Designing a minibinder against ribosomal silencing factor RsfS

A tryptophan on a β-strand is the landmark of this site on RsfS. Around it lie several leucines, a tyrosine and a second tryptophan, bordered by acidic side chains and a polar loop.

Target sequence: MAIAGKELAIACARAAEEIQAEDICVLDLTGVSTLTDFMVVCSGTSLPHLKAVMRDVEKDVIEKFATSPAQAEGGSDSRWMVLDYIDVMVHVMHQELRDLYGLEDLWAEGKEVEWQDTAE

Starting binder, 92 residues: QYEESREEEARRLRRLLRRRRLAGMGRRSLFRVLMRLMHRLVEEFPGLPVEEMEEALEEFLKSQGIDEDVIREALRLFRRYVERQRRRKAAQ

Predicted complex (target, then binder):
């Protein structure tokens, strides 16, 4: 079953956690941004890991929810990759770029979304 | 001299922007390009007031056919980005 919106953003964050992406954050940007409704940001310190995060998130969401991104951005040498699901944007960034741009600061009006399982 | 140097930097900024092509990009692809451009502007023009950089950036984005709502958001993000970089530099 295809998913969208907040549920899709949460699914992406959980998939990124499974491949050990770092500093995962989900922001609700509805009413805040003209570019997307939800933003997922995560990071890592090596290009192979960043590529694995991007690939595994895309694969996991397709397998579990029959949902594919409209576009994927970032070549093999890119330190900043994007999965564009239209209403959800997943940013997979090298930690240096994450620190440089500070996307959470730029989107300060966004509301943080609880995305982890509530087993605790 | 102060006025002349500032005008020289403003002309250089506009020349840098004119060499770029953004027309035809989707909104989501545009975000990454804008962030990289904003970083370059802050690095290359440290003495130019943010208002002058914003004015030049707005003129450029309009010339590229970018929607007004996207331009307003881009300029808001740019000012926050400049403020972020100045805070980071001050903390070093």
């Amino acid at each position: 079953m295809a998913i969208a919106g907040k549920e899709l953003a949460i699914a992406c964050a959980r998939a990124a956690e499974e491949i050990q992406a770092e500093d995962i954050c989900v922001l609700d940007l509805t009413g805040v941004s003209t570019l997307t409704d939800f933003m997922v940001v995560c990071s890592g310190t090596s290009l192979p890991h960043l590529k694995a995060v991007m690939r595994d998130v895309e694969k996991d969401v397709i397998e579990k929810f029959a949902t594919s991104p409209a576009q994927a951005e970032g070549g093999s040498d890119s330190r900043w990759m994007v999965l564009d699901y239209i209403d959800v944007m997943v940013h997979v960034m090298h930690q240096e770029l994450r620190d440089l741009y500070g996307l959470e600061d730029l989107w300060a009006e966004g509301k943080e979304v609880e995305w982890q399982d509530t087993a605790e | 001299q102060y006025e002349e140097s500032r005008e020289e930097e403003a002309r250089r900024l506009r020349r840098l922007l004119r060499r770029r092509r953004l027309a035809g990009m989707g909104r989501r692809s545009l975000f990454r390009v804008l962030m990289r451009l904003m970083h370059r502007l802050v690095e290359e023009f440290p003495g130019l007031p943010v208002e002058e950089m914003e004015e030049a950036l707005e003129e450029f984005l309009k010339s590229q056919g970018i929607d007004e709502d996207v331009i307003r958001e881009a300029l808001r993000l740019f000012r926050r980005y400049v403020e972020r970089q100045r805070r980071r530099k001050a903390a070093q």

All structures here were modeled, so read every effect on binding as a prediction rather than a measurement. The binder met the target through helix 2 (including positions 27–39) and helix 4 (including 69–88). Residues belong to the binder unless labeled as the target's.

Variant 1 combined R27K, R28G, R36I and D69S. R27 and D69 had contacted target T34, R28 had salt-bridged target D84, and R36 had grazed the landmark, target W80. With these mutations, predicted binding improved, and this became the working design. K27 added packing on target L35, the G28 backbone hydrogen-bonded to target D84, and I36 settled against target W80. The added nonpolar contact may have helped, though no mutation was isolated.

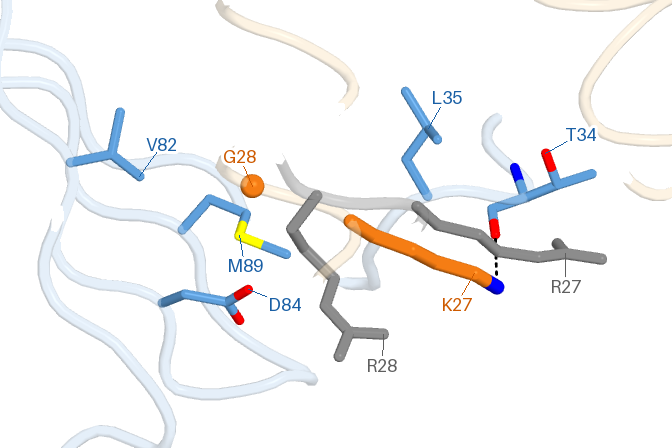
R28G and R27K near target T34, L35 and D84, with old side chains gray, new ones orange and target residues blue. Throughout, dashed lines are the polar contacts of just the one model drawn; only those that persist from model to model count as bonds in the text.

Variant 2 carried K27F, R32Q, I36M and Y81E. K27 had bonded to the target T34 backbone, R32 and I36 had rested on target W80, and Y81 on target Y101. The set was predicted to be strongly affinity-reducing. No reliable pose emerged, so lost packing on those aromatics is only a guess at the cause.

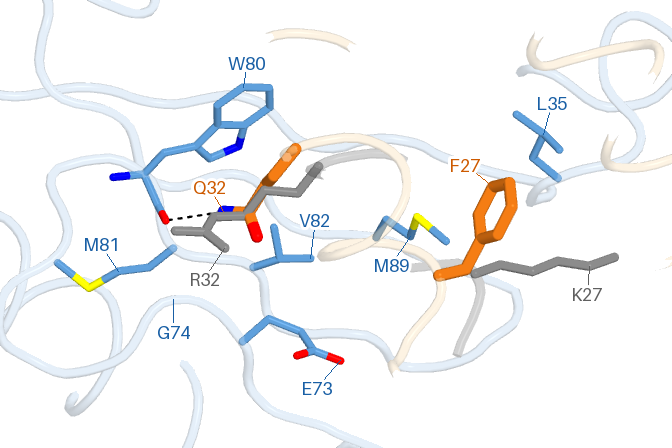
R32Q and K27F, with target L35, W80 and V82.

Variant 3 paired S29K with H39N. S29 had hydrogen-bonded to target Q71 and E73, while H39 lay against target L100 and Y101. The predicted advantage went to the variant, and both mutations were kept. K29 packed on target E73, and N39 retained target Y101. A positive charge may suit this acidic edge, although no salt bridge appeared.

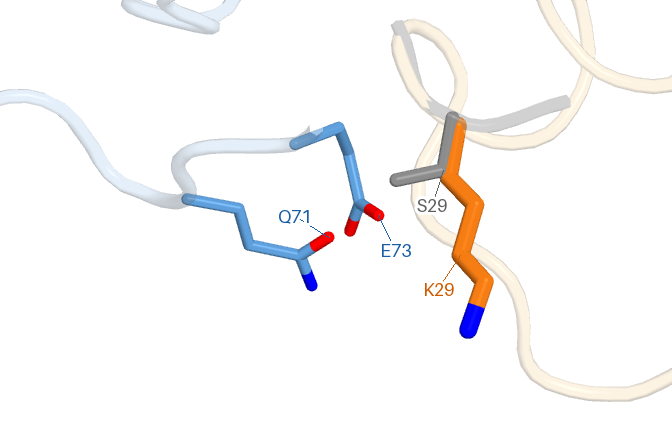
S29K beside target Q71 and E73.

Variant 4 introduced R32I and R88T. R32 had packed on target W80 and V82 and hydrogen-bonded to target S78 and the W80 backbone; R88 had bonded to the target D99 backbone. Modeled binding weakened sharply. I32 preserved the packing, but both positions lost their hydrogen bonds, suggesting that nonpolar contact alone was insufficient.

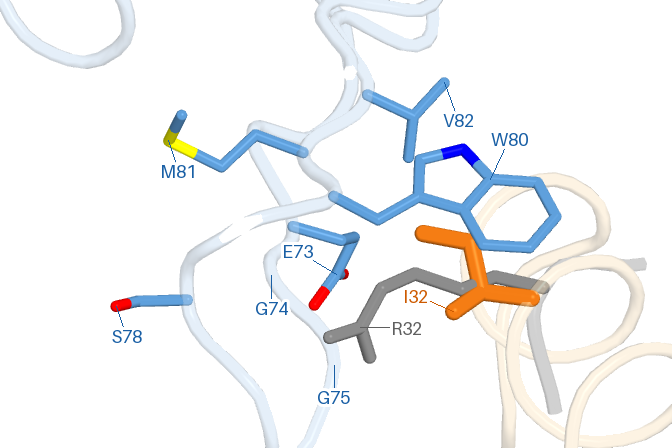
R32I with target S78, W80 and V82.

Variant 5 combined F31Y, R32L, I36V and E73I. F31 had nestled among target L35, W80, H91, L103 and W107, R32 and I36 had touched target W80, and binder E73 had hydrogen-bonded to target S33, T34 and W107. The computed effect was a large loss of affinity. The binder adopted a different pose, with L32 reaching target M39 and M93, perhaps because the polar anchors at 32 and 73 were gone.

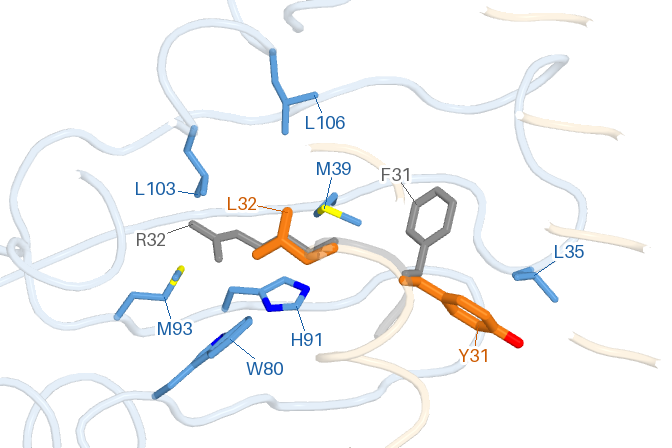
R32L and F31Y near target L35, M39 and W80, with the old binder laid onto the new pose.

Variant 6 carried K29E, F31L, R32Q and I36P. K29 had touched target E73, and the other three target W80. The prediction heavily favored the working design, and the variant could not be placed with confidence. Proline may have disrupted helix 2, and glutamate may have repelled target E73.

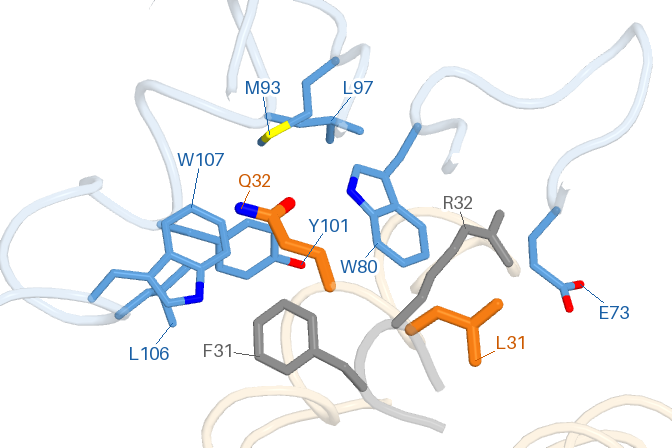
R32Q and F31L, with target E73, W80 and W107.

Variant 7 introduced K29Y, F31Y, I36V and E73Q. K29 had met target E73, F31 and I36 target W80, and binder E73 the target's S33–L35 loop. Predicted binding fell steeply. Y31 and V36 no longer packed on target W80, while Q73 kept only the hydrogen bond to the target T34 backbone. An amide plausibly serves that cluster of donors less well than a carboxylate.

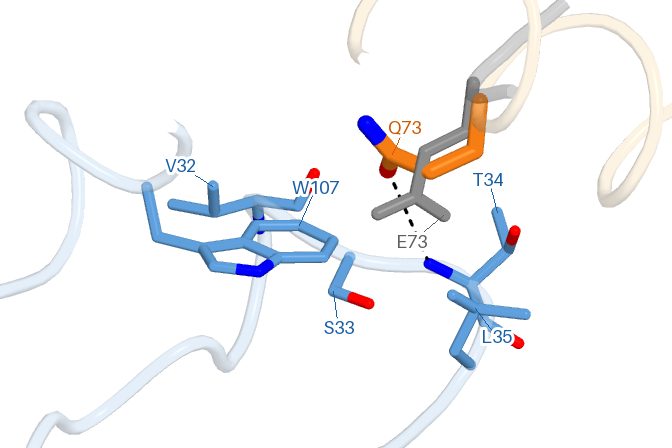
Binder E73Q with target S33, T34 and W107.

Variant 8 paired K27Q with R84K. K27 had contacted target T34 and L35; R84 had bonded to the target D99 and L100 backbones and salt-bridged target D105. The pair was modeled as affinity-reducing. Q27 made only glancing contact, and K84 kept just the salt bridge, probably because lysine cannot span several acceptors as arginine does.

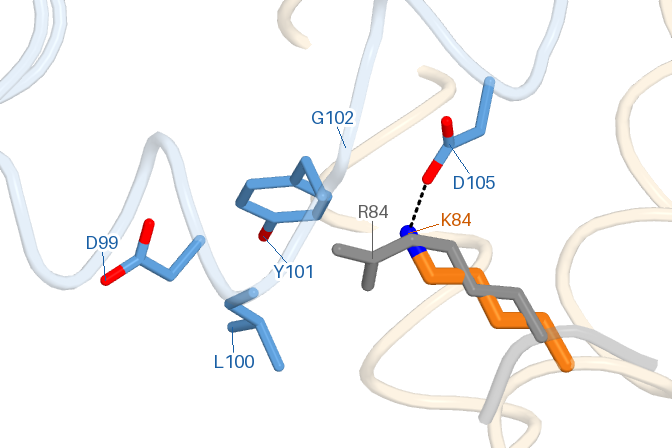
R84K with target D99, L100 and D105.

Variant 9 combined R32E, N39D, L77Y and R84N. R32 had engaged target W80, N39 and R84 target Y101, and L77 target L106 and W107. The working design held a wide predicted advantage. There was no trustworthy pose, but trading positive charges for negative ones likely suited this acidic surface poorly.

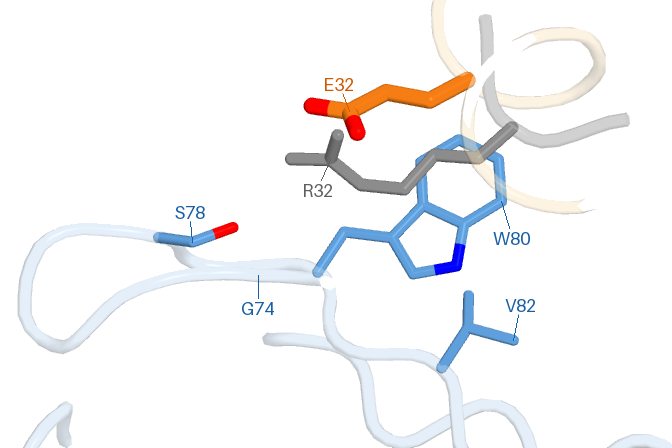
R32E with target S78, W80 and V82.

Variant 10 carried V70I and Q85H. V70 had brushed target T34 and L35, and Q85 had bonded to the target L100 backbone. Predicted binding was essentially unchanged, and neither mutation was kept. I70 remained peripheral and H85 made no lasting contact, so that hydrogen bond seemed to matter little.

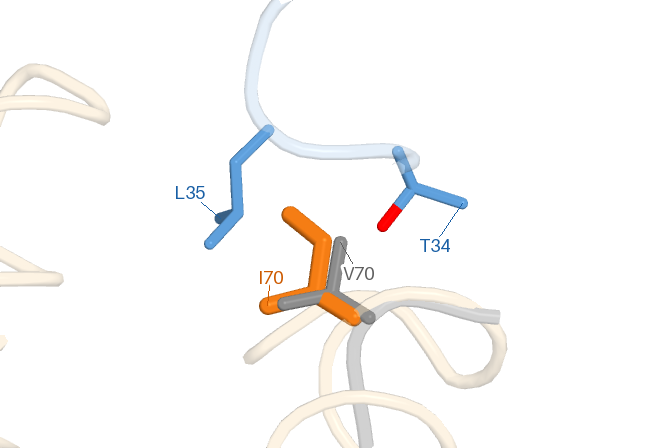
V70I beside target T34 and L35.

Variant 11 introduced G26N, N39Q and R80L. Loop residue G26 had scarcely reached the target, N39 had touched target Y101, and R80 had bonded to the target L106 backbone and salt-bridged target E109. The set was computed to be strongly affinity-reducing. N26 and Q39 gained contacts, but L80 retained only packing on target L106. Losing the arginine's polar bonds or the glycine's flexibility could explain the drop.

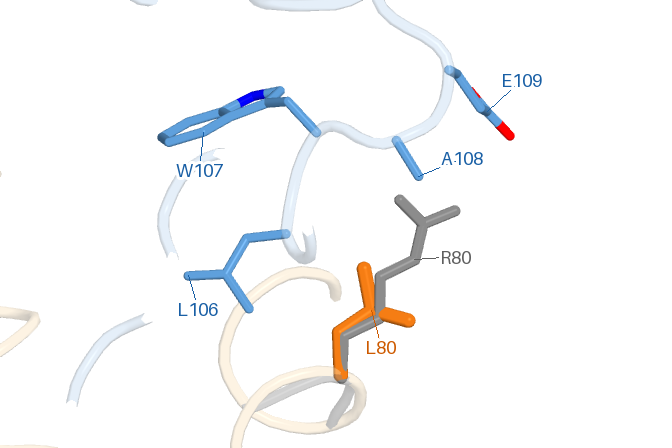
R80L with target L106 and E109.

Variant 12 combined F31I, E73N, L77E and R88Y. The first three positions had all contacted target W107, and R88 target D99. The modeled comparison went overwhelmingly to the working design. No dependable pose was found; placing a charge against target L106 and W107 is one possible cause.

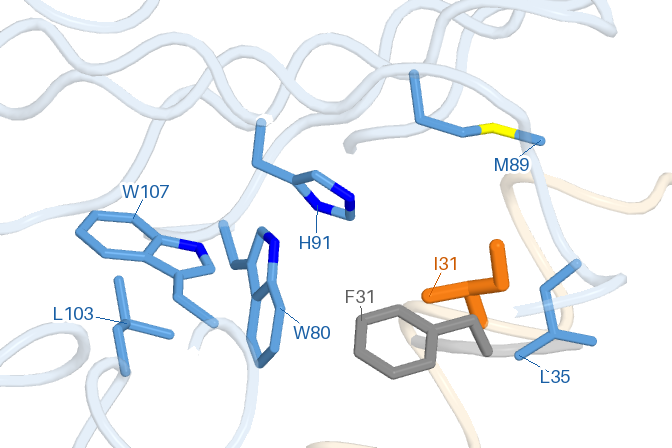
F31I with target L35, W80 and W107.

Variant 13 carried F31L, R32Y, M35K and I36V, all at positions that had packed on target W80. Expected binding weakened greatly. The pose shifted, with Y32 taking over much of the former F31 pocket and K35 pairing with target D105. K27 and G28 lost their hydrogen bonds, so the rearrangement apparently cost more than it gained.

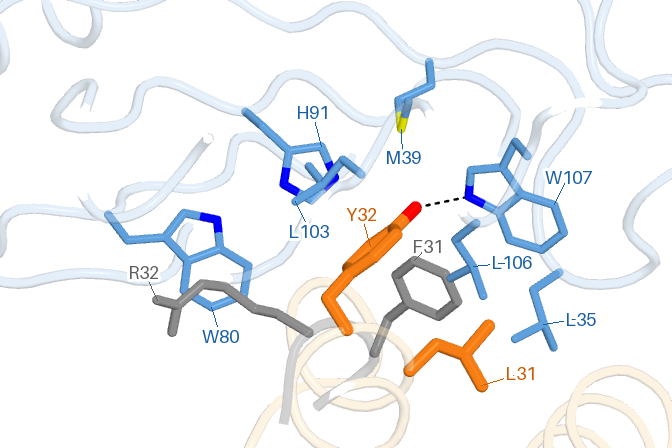
R32Y and F31L near target W80, H91 and W107, with the old binder laid onto the new pose.

Variant 14 introduced Q1S, G26T, F31L and Y81D. Q1 and G26 had made little or no contact, F31 had filled the hydrophobic pocket, and Y81 had covered target Y101 and L106. The predicted effect was a severe loss of affinity. T26 met target Q71, L31 reached only target L35 and W107, and D81 hardly touched the target. Replacing aromatic packing with an acid probably contributed.

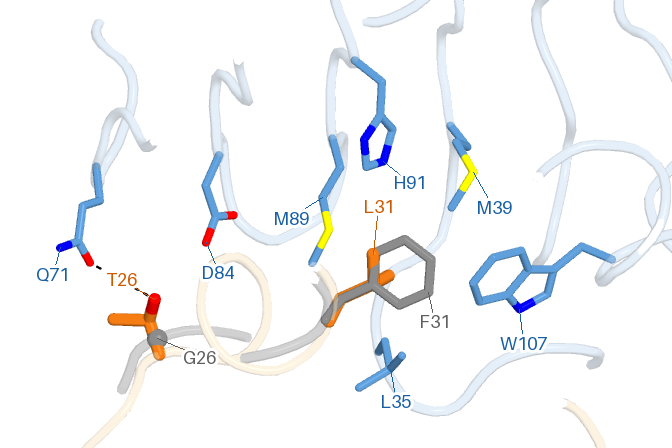
F31L and G26T with target L35, Q71 and W107.

Variant 15 paired K27Y with R88K. The old residues had bonded to the backbones of target T34 and D99, respectively. The predicted advantage lay with the working design. K88 preserved its bond, whereas Y27 only packed on target L35, making position 27 the likelier cause.

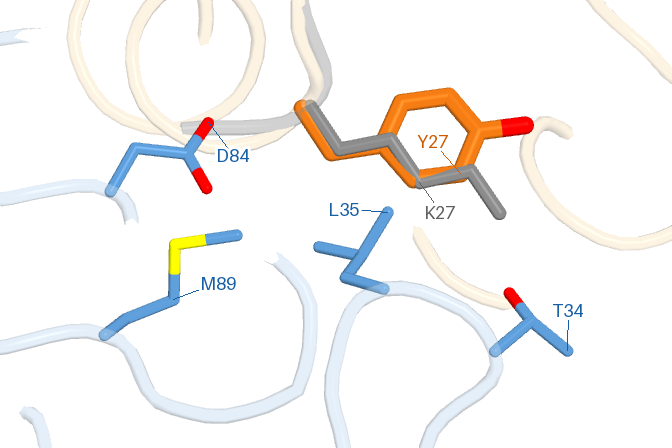
K27Y beside target T34 and L35.

Variant 16 combined F31L, V33A and M35V. F31 had occupied the pocket, V33 had no stable contact, and M35 had lain on target W80, Y101 and L106. Predicted binding improved, and all three entered the working design. L31 touched target L35 and W107, V35 packed on target W80, Y101 and L103, and Y81 gained a bond to the target L100 backbone. The smaller side chains may have let the helices seat better, but F31L had also appeared in much poorer variants and cannot take the credit alone.

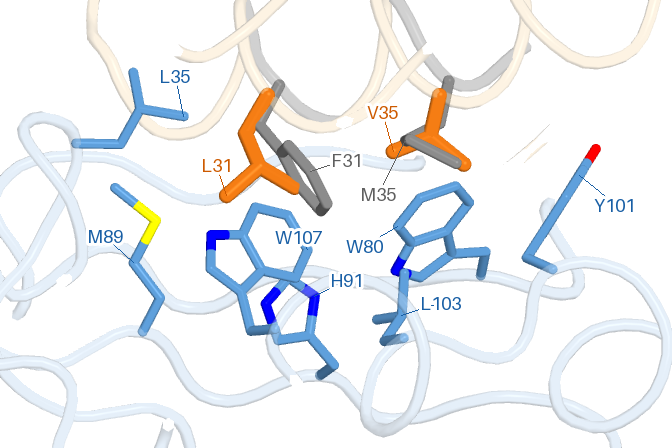
F31L and M35V with target L35, W80, Y101, L103 and W107.

Variant 17 carried L31I, S69L and R80N. L31 had packed on target L35 and W107, S69 had skimmed target T34, and R80 had engaged target L106 and E109. The set was predicted to reduce affinity. I31 exchanged target W107 for target M89, N80 lacked the salt bridge, and K27 lost its bond to target T34. Any of these could have contributed.

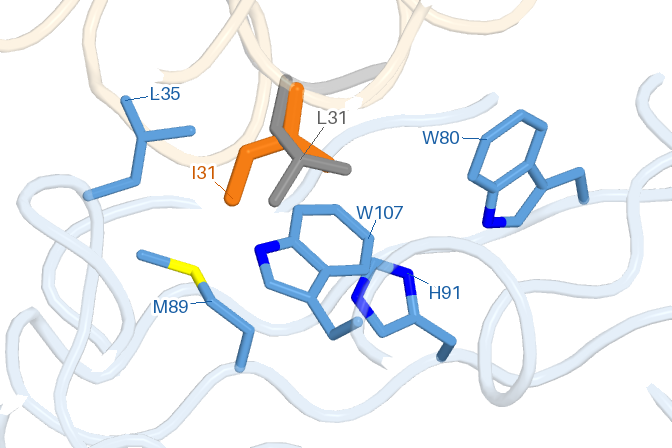
L31I with target L35, M89 and W107.

The best design overall was variant 16, carrying R27K, R28G, S29K, F31L, V33A, M35V, R36I, H39N and D69S. Its interface was modeled with confidence, and it was predicted to bind far better than the starting binder.

Final sequence: QYEESREEEARRLRRLLRRRRLAGMGKGKLLRALVILMNRLVEEFPGLPVEEMEEALEEFLKSQGIDESVIREALRLFRRYVERQRRRKAAQ

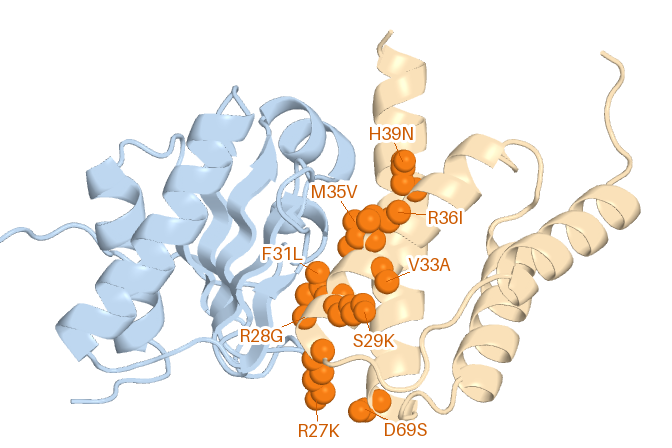
The final complex, with the target pale blue, the binder pale orange and side chains that differ from the start as orange spheres.

On helix 2, the predictions favor aliphatic side chains over the hydrophobic center: leucine at 31 against target L35 and W107, with valine at 35 and isoleucine at 36 against target W80. They also favor arginine at 32, which both packs and hydrogen-bonds there. Every variant replacing it fared far worse, though none changed it alone. Lysines at 27 and 29 suit the edges.

On helix 4, the predictions favor glutamate at 73 for target S33, T34 and W107, leucine at 77 and tyrosine at 81 for packing around target L106, and arginines at 80 and 84 to reach both backbone carbonyls and target E109 and D105. They argue against acids at 32, 77 or 81, proline within helix 2, and swaps at 27, 32, 73 or 80 that preserve packing while giving up polar bonds.